# Redesigning a minibinder against an ArsR-type HTH protein

The binder covered a patch of strands, flanking helices and loops on an HTH ArsR-type domain-containing protein from unclassified Candidatus Omnitrophota. The effects described here come from structure prediction, and real binding may differ.

Target sequence: MRYHQPFDEILDSRPKLQVLRFLCRKGGEWGVRRLAAEVGMNPVTAHRALRALHQATLLEHRRVGTSDCYALRDDHDLVQEILRPLFRREAEGLERLAQRLRKILGTRRRSAVVTMALYGSVARGQERPTSDLDCLVVVTSASAKSSVRQALESAWRPVMQAFGNPLALSVKTVREAQGMARRRSPLWQNILEQHRVLWGQPLAQVIRGRAA

Starting binder: GSEQLRRELREDAAEKISSLASQLRFFEAFKRAHGGNVSDEDEAFYRRIAASMQSQIEIYKALS

Co-folded model of the target and the binder:
């Protein structure tokens, strides 16, 4: 194990990041061609990354017939203490956003929120670091709309400081969301197809439920 | 069709423009409340954020 600047050789390229992310999530032993297909990577590029990570002592290697197979060394200190936690926390980014938004709302306003969801580029996985957050907030009543909107808008600073994204809010009552669904709103259909629920009820359930 | 989608995108954009404009007013109020006690690094950070929000407002206006 390299003790001084170990990441310079294992986290210095996108192929290495993609291979490590995949192995940390999936575990197990993988032939080069199967791994490359799962990650959506050229097999030659994947093999070069796997060899480099094996030379860095992070992977086990064996030949199985004519195939080179690699597995993440689960007992390796960097794997246990850094890489698995790193990629776990990477996957929790939207949960951390959701926790921050729930904290901003507080208990009373949070109970008036039926669903909080992202749509747009973030929901499609096509965001840039400075993309706005297209945020749909479904609330129980018209009286909750202005209170929830103002709380989130007035808290722009903690959101921008923590994540670097402005909130682009769309606040609807359950009745309004159900009305959009009944009208077969093309916008609502696009949201239903490509959204991420941060917190609350699935949007399909909101449509089927009664207005508060 | 495409006309209904465009109309709905404009309405959604108008709501998002209102949200971003409100956040810019809170940012300006924060600056006034801290008049001169904001570090150069914090000022540069908030200016970058305000420019990003204003750029997003202009994009949404082009849709409406």
């Amino acid at each position: 194990m390299r003790y001084h600047q170990p990441f310079d050789e294992i986290l210095d390229s996108r192929p290495k990041l993609q291979v490590l992310r995949f192995l940390c999530r999936k575990g197990g032993e993988w032939g080069v061609r199967r791994l490359a297909a799962e990650v959506g990577m050229n097999p030659v590029t994947a093999h070069r990354a796997l060899r480099a990570l094996h030379q860095a002592t992070l992977l086990e290697h064996r030949r199985v017939g004519t195939s080179d197979c690699y597995a993440l060394r689960d007992d390796h200190d960097l794997v246990q203490e850094i890489l698995r936690p790193l990629f776990r926390r990477e996957a929790e980014g939207l949960e951390r956003l959701a926790q921050r938004l729930r904290k901003i709302l507080g208990t009373r306003r949070r109970s008036a929120v039926v669903t909080m969801a992202l749509y747009g580029s973030v929901a499609r996985g096509q965001e840039r670091p400075t993309s706005d957050l297209d945020c749909l907030v479904v609330v129980t009543s018209a009286s909750a709309k202005s209170s929830v909107r103002q709380a989130l808008e007035s808290a722009w600073r903690p959101v921008m400081q923590a994540f670097g994204n402005p909130l682009a809010l769309s606040v609807k009552t359950v009745r309004e969301a159900q009305g959009m669904a009944r009208r077969r709103s093309p916008l609502w259909q696009n949201i239903l197809e490509q959204h991420r629920v941060l917190w609350g009820q699935p949007l399909a359930q909101v449509i089927r439920g009664r207005a508060a | 069709g495409s006309e209904q989608l465009r109309r709905e995108l404009r309405e959604d954009a108008a709501e998002k423009i209102s949200s971003l404009a409100s956040q810019l007013r809170f940012f300006e109020a924060f600056k006034r409340a801290h008049g001169g006690n904001v570090s150069d690094e914090d000022e540069a950070f908030y200016r970058r954020i305000a420019a990003s929000m204003q750029s997003q407002i202009e994009i949404y206006k082009a849709l409406s």

Residues numbered up to 64 belong to the binder, and those above 100 to the target. The binder's first helix ran from the target's Pro186 and Leu187, across the Leu167–Lys172 strand, to Trp156. Its second helix reached Met160, Pro166 and Asp132. Each mutant was compared with the working design, the best one up to that point.

## 1. Lys16His

Lys16His was expected to be a much stronger binder and became the working design. Lysine had formed a salt bridge with Asp134. Histidine gave that up but stayed against Asp134 and Ala168, while touching and hydrogen-bonding to Tyr119. A compact polar ring probably suited this spot better than a flexible charged chain.

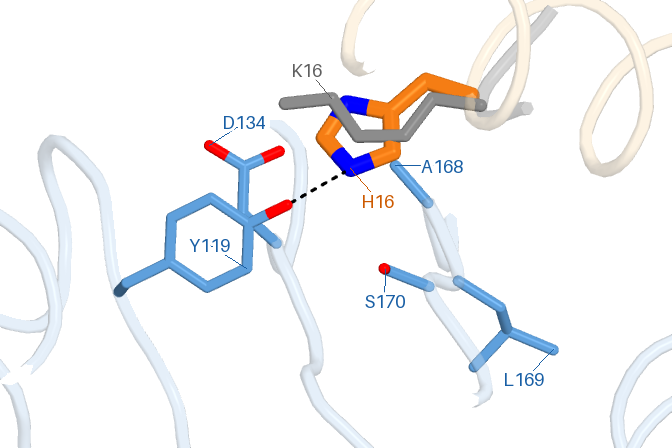
Lys16His near Tyr119, Asp134 and Ala168, with the old side chain gray, the new one orange and target residues blue. Each close-up shows one of several predicted models, with close polar atoms joined by dashes; some don't hold up in repeat predictions, and the text doesn't count them.

## 2. Ser18Asn + Ser19Tyr + Phe30Glu + Arg48Thr

These substitutions gave a much weaker predicted binder that could not be placed reliably. Ser19 had hydrogen-bonded to Glu153 and the Leu169 backbone, where tyrosine may have been too bulky. Phe30Glu also replaced a ring lying against Trp156 with a charge. No single cause was isolated.

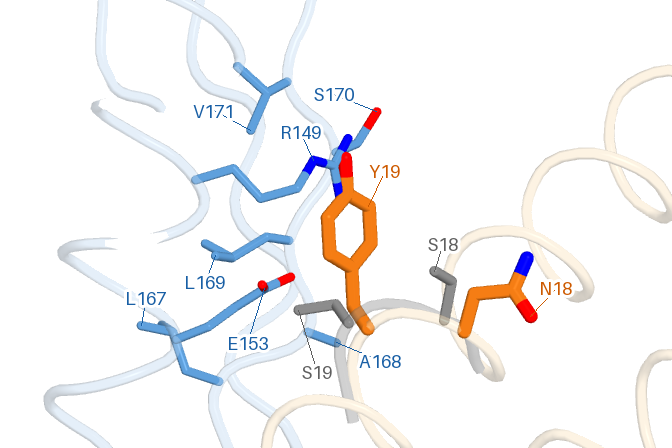
Ser19Tyr and Ser18Asn overlaid on the earlier pose, near Arg149, Glu153 and Leu169.

## 3. Phe26Ala

With Phe26Ala, weaker binding was expected. The ring had covered Glu153, Ser154 and Trp156, whereas alanine only grazed Trp156. The lost packing probably explained the drop in this background.

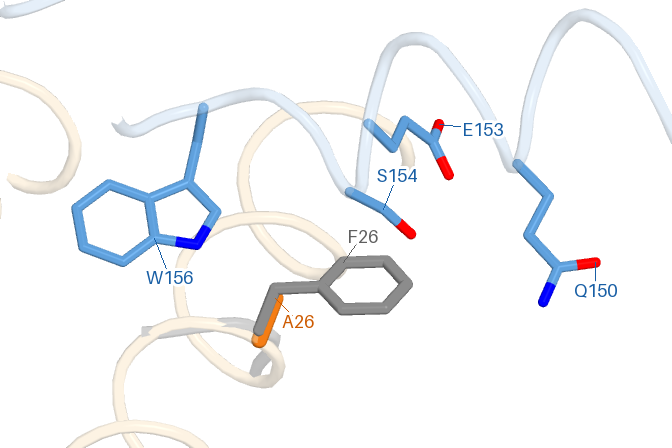
Phe26Ala beside Glu153, Ser154 and Trp156.

## 4. Asp12Leu + Leu20Phe

This pair was expected to be a stronger binder and was carried forward. Leu12 lost aspartate's hydrogen bond to Tyr119 but kept touching Tyr119 and Leu187, plausible partners for a nonpolar side chain. Phe20 settled against Pro166, Leu167 and Ala168, where leucine had made little contact. Either could have supplied the gain, which came despite Ser19 losing its hold on Leu169.

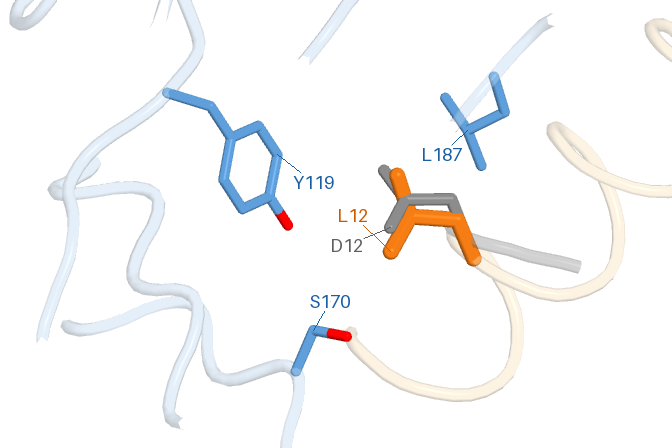
Asp12Leu next to Tyr119 and Leu187.

## 5. Leu5Ile + Glu15Asn + Phe26Ile + Phe45Tyr

A much weaker binder was predicted here. Glu15 had formed salt bridges with Arg149 and Lys172 and hydrogen bonds to Ser170 and the Val171 backbone. Shorter, neutral asparagine kept none of them, making it a likely contributor. Ile5 also lost Leu187 and Ile26 lost Gln150, while Tyr45 added contact with Arg157.

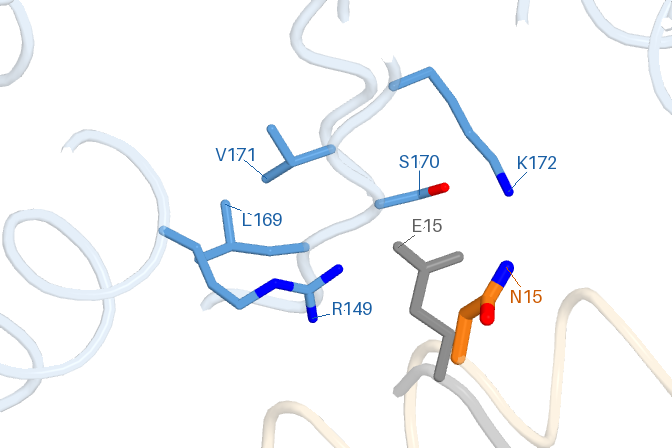
Glu15Asn facing Arg149, Ser170 and Lys172.

## 6. His16Lys + Ser22Gly + Phe26Ala + Phe45Glu

The expectation for this mutant was weaker binding. Lys16 regained the Asp134 salt bridge but lost Tyr119, reversing the earlier substitution. Glu45 kept only Met160 from a patch that had included Trp156 and Gln161. Gly22 and Ala26 made only faint contact, so several losses could have added up.

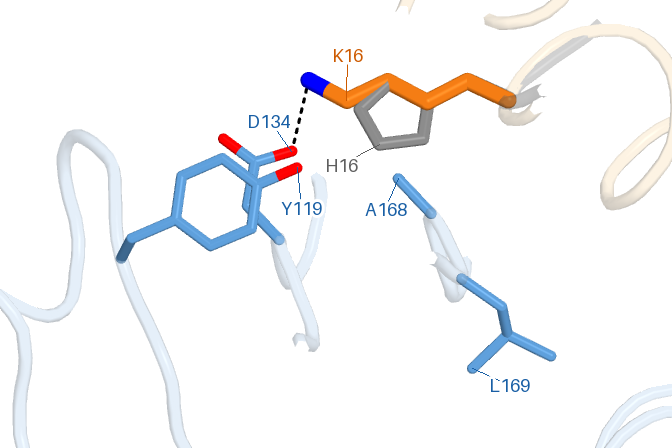
His16Lys near Tyr119, Asp134 and Ala168.

## 7. Glu8His + Ser18Trp + Phe26Val + Ile49Val

Predicted binding was much weaker, and the binding mode was uncertain. Glu8 had hydrogen-bonded to Ser185 and the Leu187 backbone, which histidine might not reproduce. Trp18 added bulk near Arg149, and both valines shortened side chains that had touched the target. Their effects could not be separated.

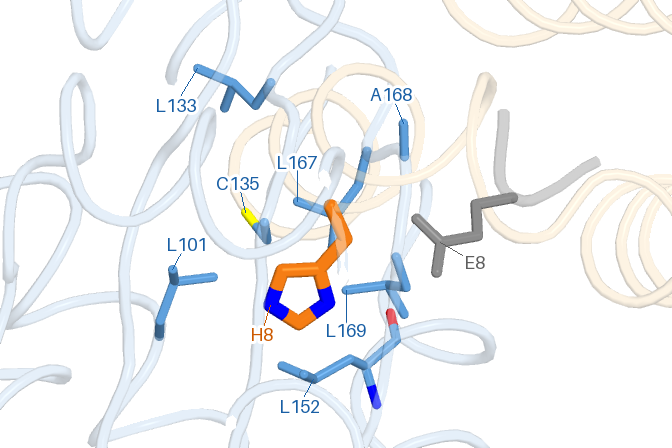
Glu8His overlaid on the earlier pose, with target residues including Leu133, Leu152 and Leu167.

## 8. Gly1Tyr + Ser22Lys

Together these were expected to make a much weaker binder. Tyr1 found no stable partner. Lys22 lost serine's hydrogen bond to Glu153 and brought a positive charge near Arg149, while Glu15 lost its salt bridge to that arginine. Repulsion was a plausible cause.

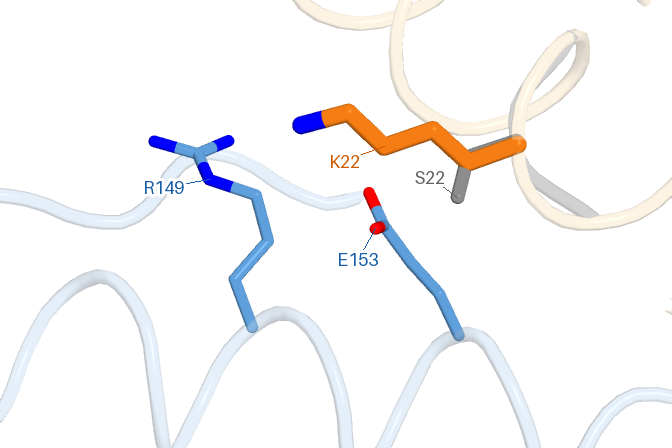
Ser22Lys beside Arg149 and Glu153.

## 9. Phe45Tyr

Phe45Tyr was expected to bind about as well as the working design and was not kept. Both rings lay against Trp156, Met160 and Gln161, so the hydroxyl apparently added little. This suggested that the other substitutions had caused the loss in mutant 5.

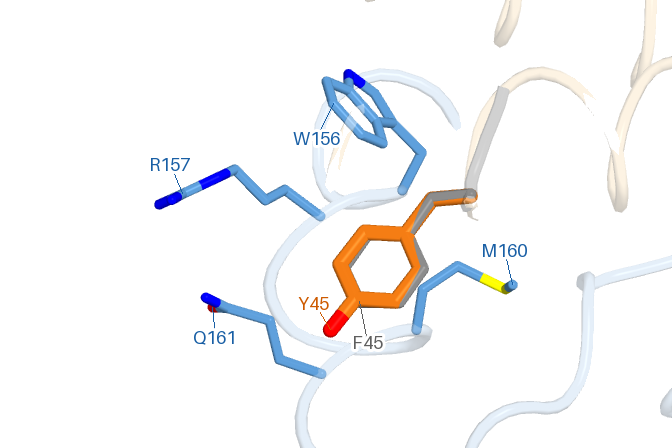
Phe45Tyr against Trp156, Met160 and Gln161.

## 10. Ile17Ala + Phe26Ser + Phe27Tyr + Phe45Asp

This combination came out as a weaker predicted binder. Position 17 stayed clear of the target, and Tyr27 preserved contact with Trp156. However, Ser26 only brushed the target helix, Asp45 retained just Met160, and Phe30 slipped off Trp156. Thinner aromatic cover was a reasonable explanation.

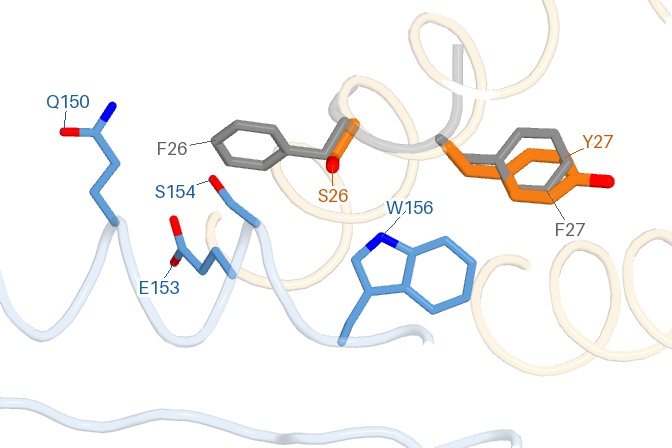
Phe26Ser and Phe27Tyr near Glu153, Ser154 and Trp156.

## 11. Leu5Ile + Ser18Gly + Phe26Tyr + Arg48Met

Much weaker binding was expected, with no trustworthy placement on the target. Met48 could not make arginine's side-chain hydrogen bond to the Gly164 backbone, and glycine may have loosened the first helix. The earlier contacts did not identify a cause.

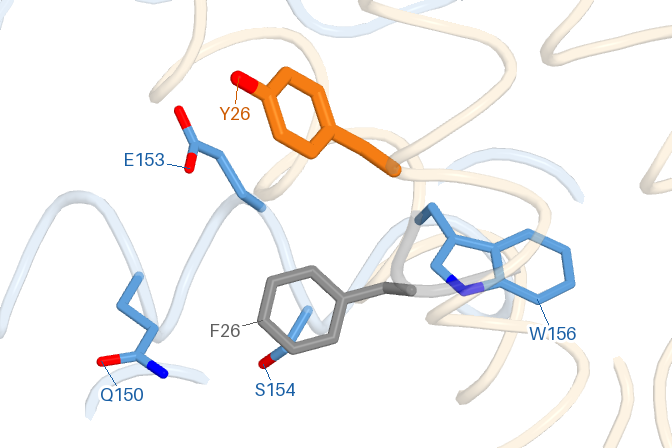
Phe26Tyr overlaid on the earlier pose, near Gln150, Glu153 and Ser154.

## 12. Leu12Thr + Glu15Met + His16Ile + Phe30Tyr

This mutant was expected to be a much weaker binder, and its position was unresolved. Nonpolar residues replaced Glu15, with its salt bridges, and His16, with its hydrogen bond to Tyr119. Threonine also offered Leu187 less nonpolar surface. Any of these could have mattered.

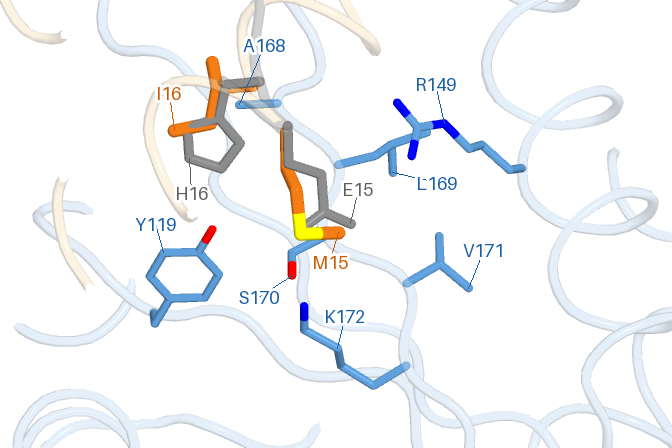
Glu15Met and His16Ile overlaid on the earlier pose, near Tyr119, Arg149 and Lys172.

## 13. Leu5Met + Glu15Tyr + His16Lys + Phe20Val

The prediction was a much weaker binder without a dependable arrangement. Tyr15 removed the negative charge facing Arg149 and Lys172, Lys16 replaced the ring beside Tyr119, and Val20 shrank the side chain covering Pro166–Ala168. The damage may have been shared.

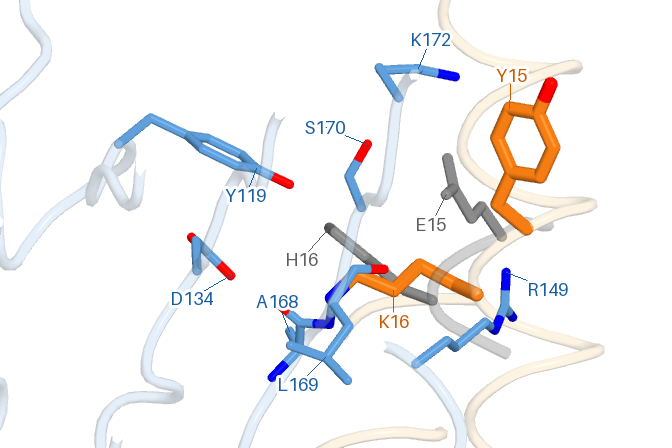
Glu15Tyr and His16Lys overlaid on the earlier pose, near Tyr119, Asp134 and Lys172.

## 14. Ser22Gly + Phe26Ala + Phe27Tyr + Arg48His

A stronger binder was expected, and all four substitutions entered the working design. Arg48 had touched Met160 and hydrogen-bonded to the Gly164 backbone. His48 bonded to the Thr130 backbone instead and nestled against Thr130, Met160 and Pro166. Tyr27 stayed on Trp156.

Gly22 and Ala26 largely let go of Glu153, and Glu15 lost its Arg149 salt bridge. Meanwhile, Ser19 traded Glu153 for backbone hydrogen bonds to Leu167 and Leu169. Since Phe26Ala alone had been unfavorable, the new contacts perhaps outweighed its cost, although His48 was never tested separately.

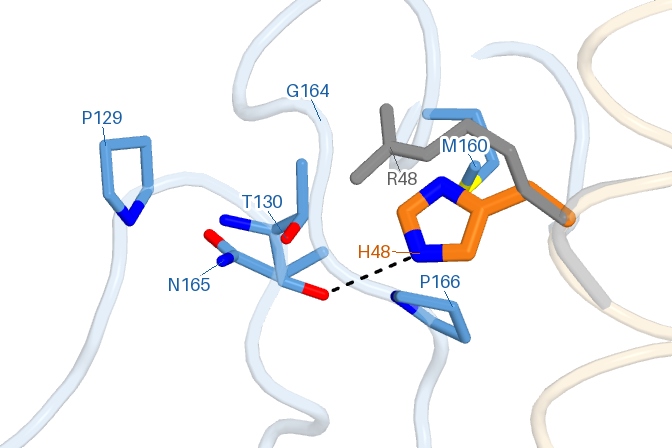
Arg48His among Thr130, Met160, Gly164 and Pro166.

## 15. Glu15Asp + Tyr27Lys + Asp42Arg + Phe45Ala

These changes were expected to weaken binding greatly. Asp15 preserved the links to Ser170 and Lys172, and Lys27 still touched Trp156. Arg42, however, turned a salt bridge with Arg157 into a meeting of like charges, and Ala45 lost Trp156 and Gln161. Those two were the likelier causes.

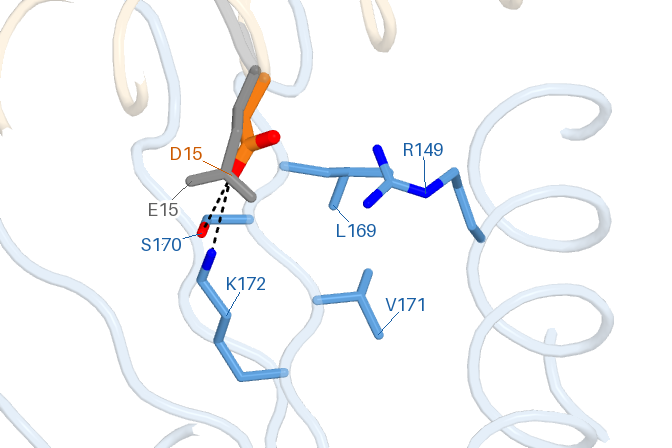
Glu15Asp facing Ser170 and Lys172.

## 16. Glu8Leu + Ser52Ala

The pair yielded a much weaker predicted binder. Leu8 touched Pro186, Leu187 and Asn190 but lost glutamate's hydrogen bonds to Ser185 and the Leu187 backbone. Ala52 lost serine's hydrogen bond to Asp132. His16, Phe20 and Ile49 also shed contacts, suggesting that one or both polar residues had helped position the binder.

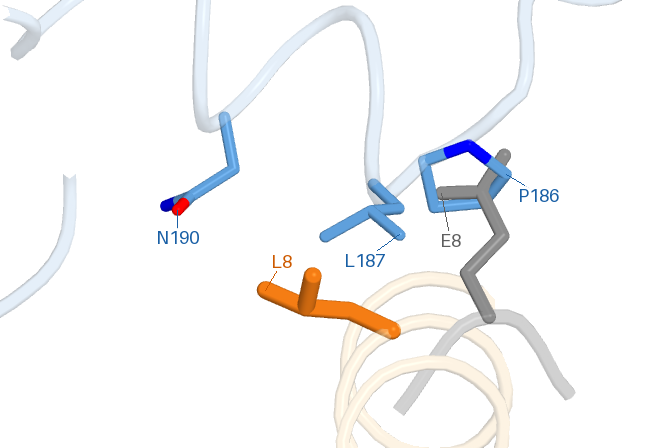
Glu8Leu near Pro186, Leu187 and Asn190, with the old binder overlaid on the new pose.

## The final design

Mutant 14 was the best overall, with a confidently modelled interface and much stronger expected binding than the start. It carried Asp12Leu + Lys16His + Leu20Phe + Ser22Gly + Phe26Ala + Phe27Tyr + Arg48His.

Final binder: GSEQLRRELRELAAEHISSFAGQLRAYEAFKRAHGGNVSDEDEAFYRHIAASMQSQIEIYKALS

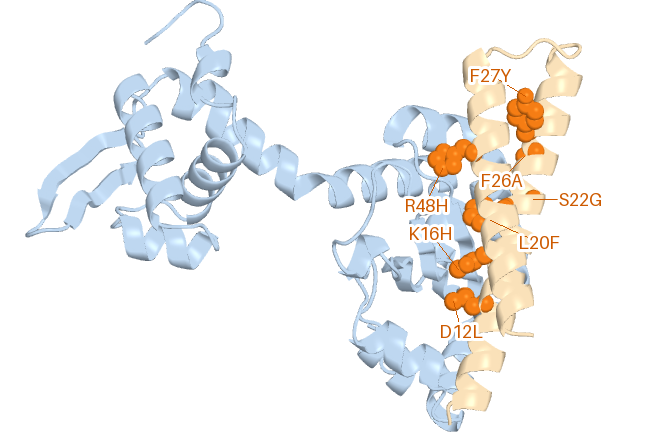
The final complex, with the target pale blue, the binder pale orange and side chains that differ from the start as orange spheres.

## What this target wants

Along the first helix, the predictions favored glutamate at 8 for Ser185 and the Leu187 backbone, an acid at 15 for Lys172, and histidine at 16 for Tyr119. Of these, only His16 was tested alone. They also favored nonpolar Leu12 and Phe20 as a pair, with a small serine at 19 bonding to the strand backbone.

Around Trp156 and Met160, the preferred design kept aromatic rings at 27, 30 and 45, plus Ile49. Phenylalanine and tyrosine served about equally at 45. Asp42 complemented Arg157, while His48 and Ser52 hydrogen-bonded to the Thr130 backbone and Asp132. Small residues at 22 and 26 were favored only alongside Tyr27 and His48.

The predictions argued against positive charges at 22 or 42, near the target's arginines, against neutral residues at 15 or bulk at 18 and 19, and against removing the ring at 45 or the hydrogen bonds at 8 and 52. These warnings came from combined substitutions, so each remains an inference.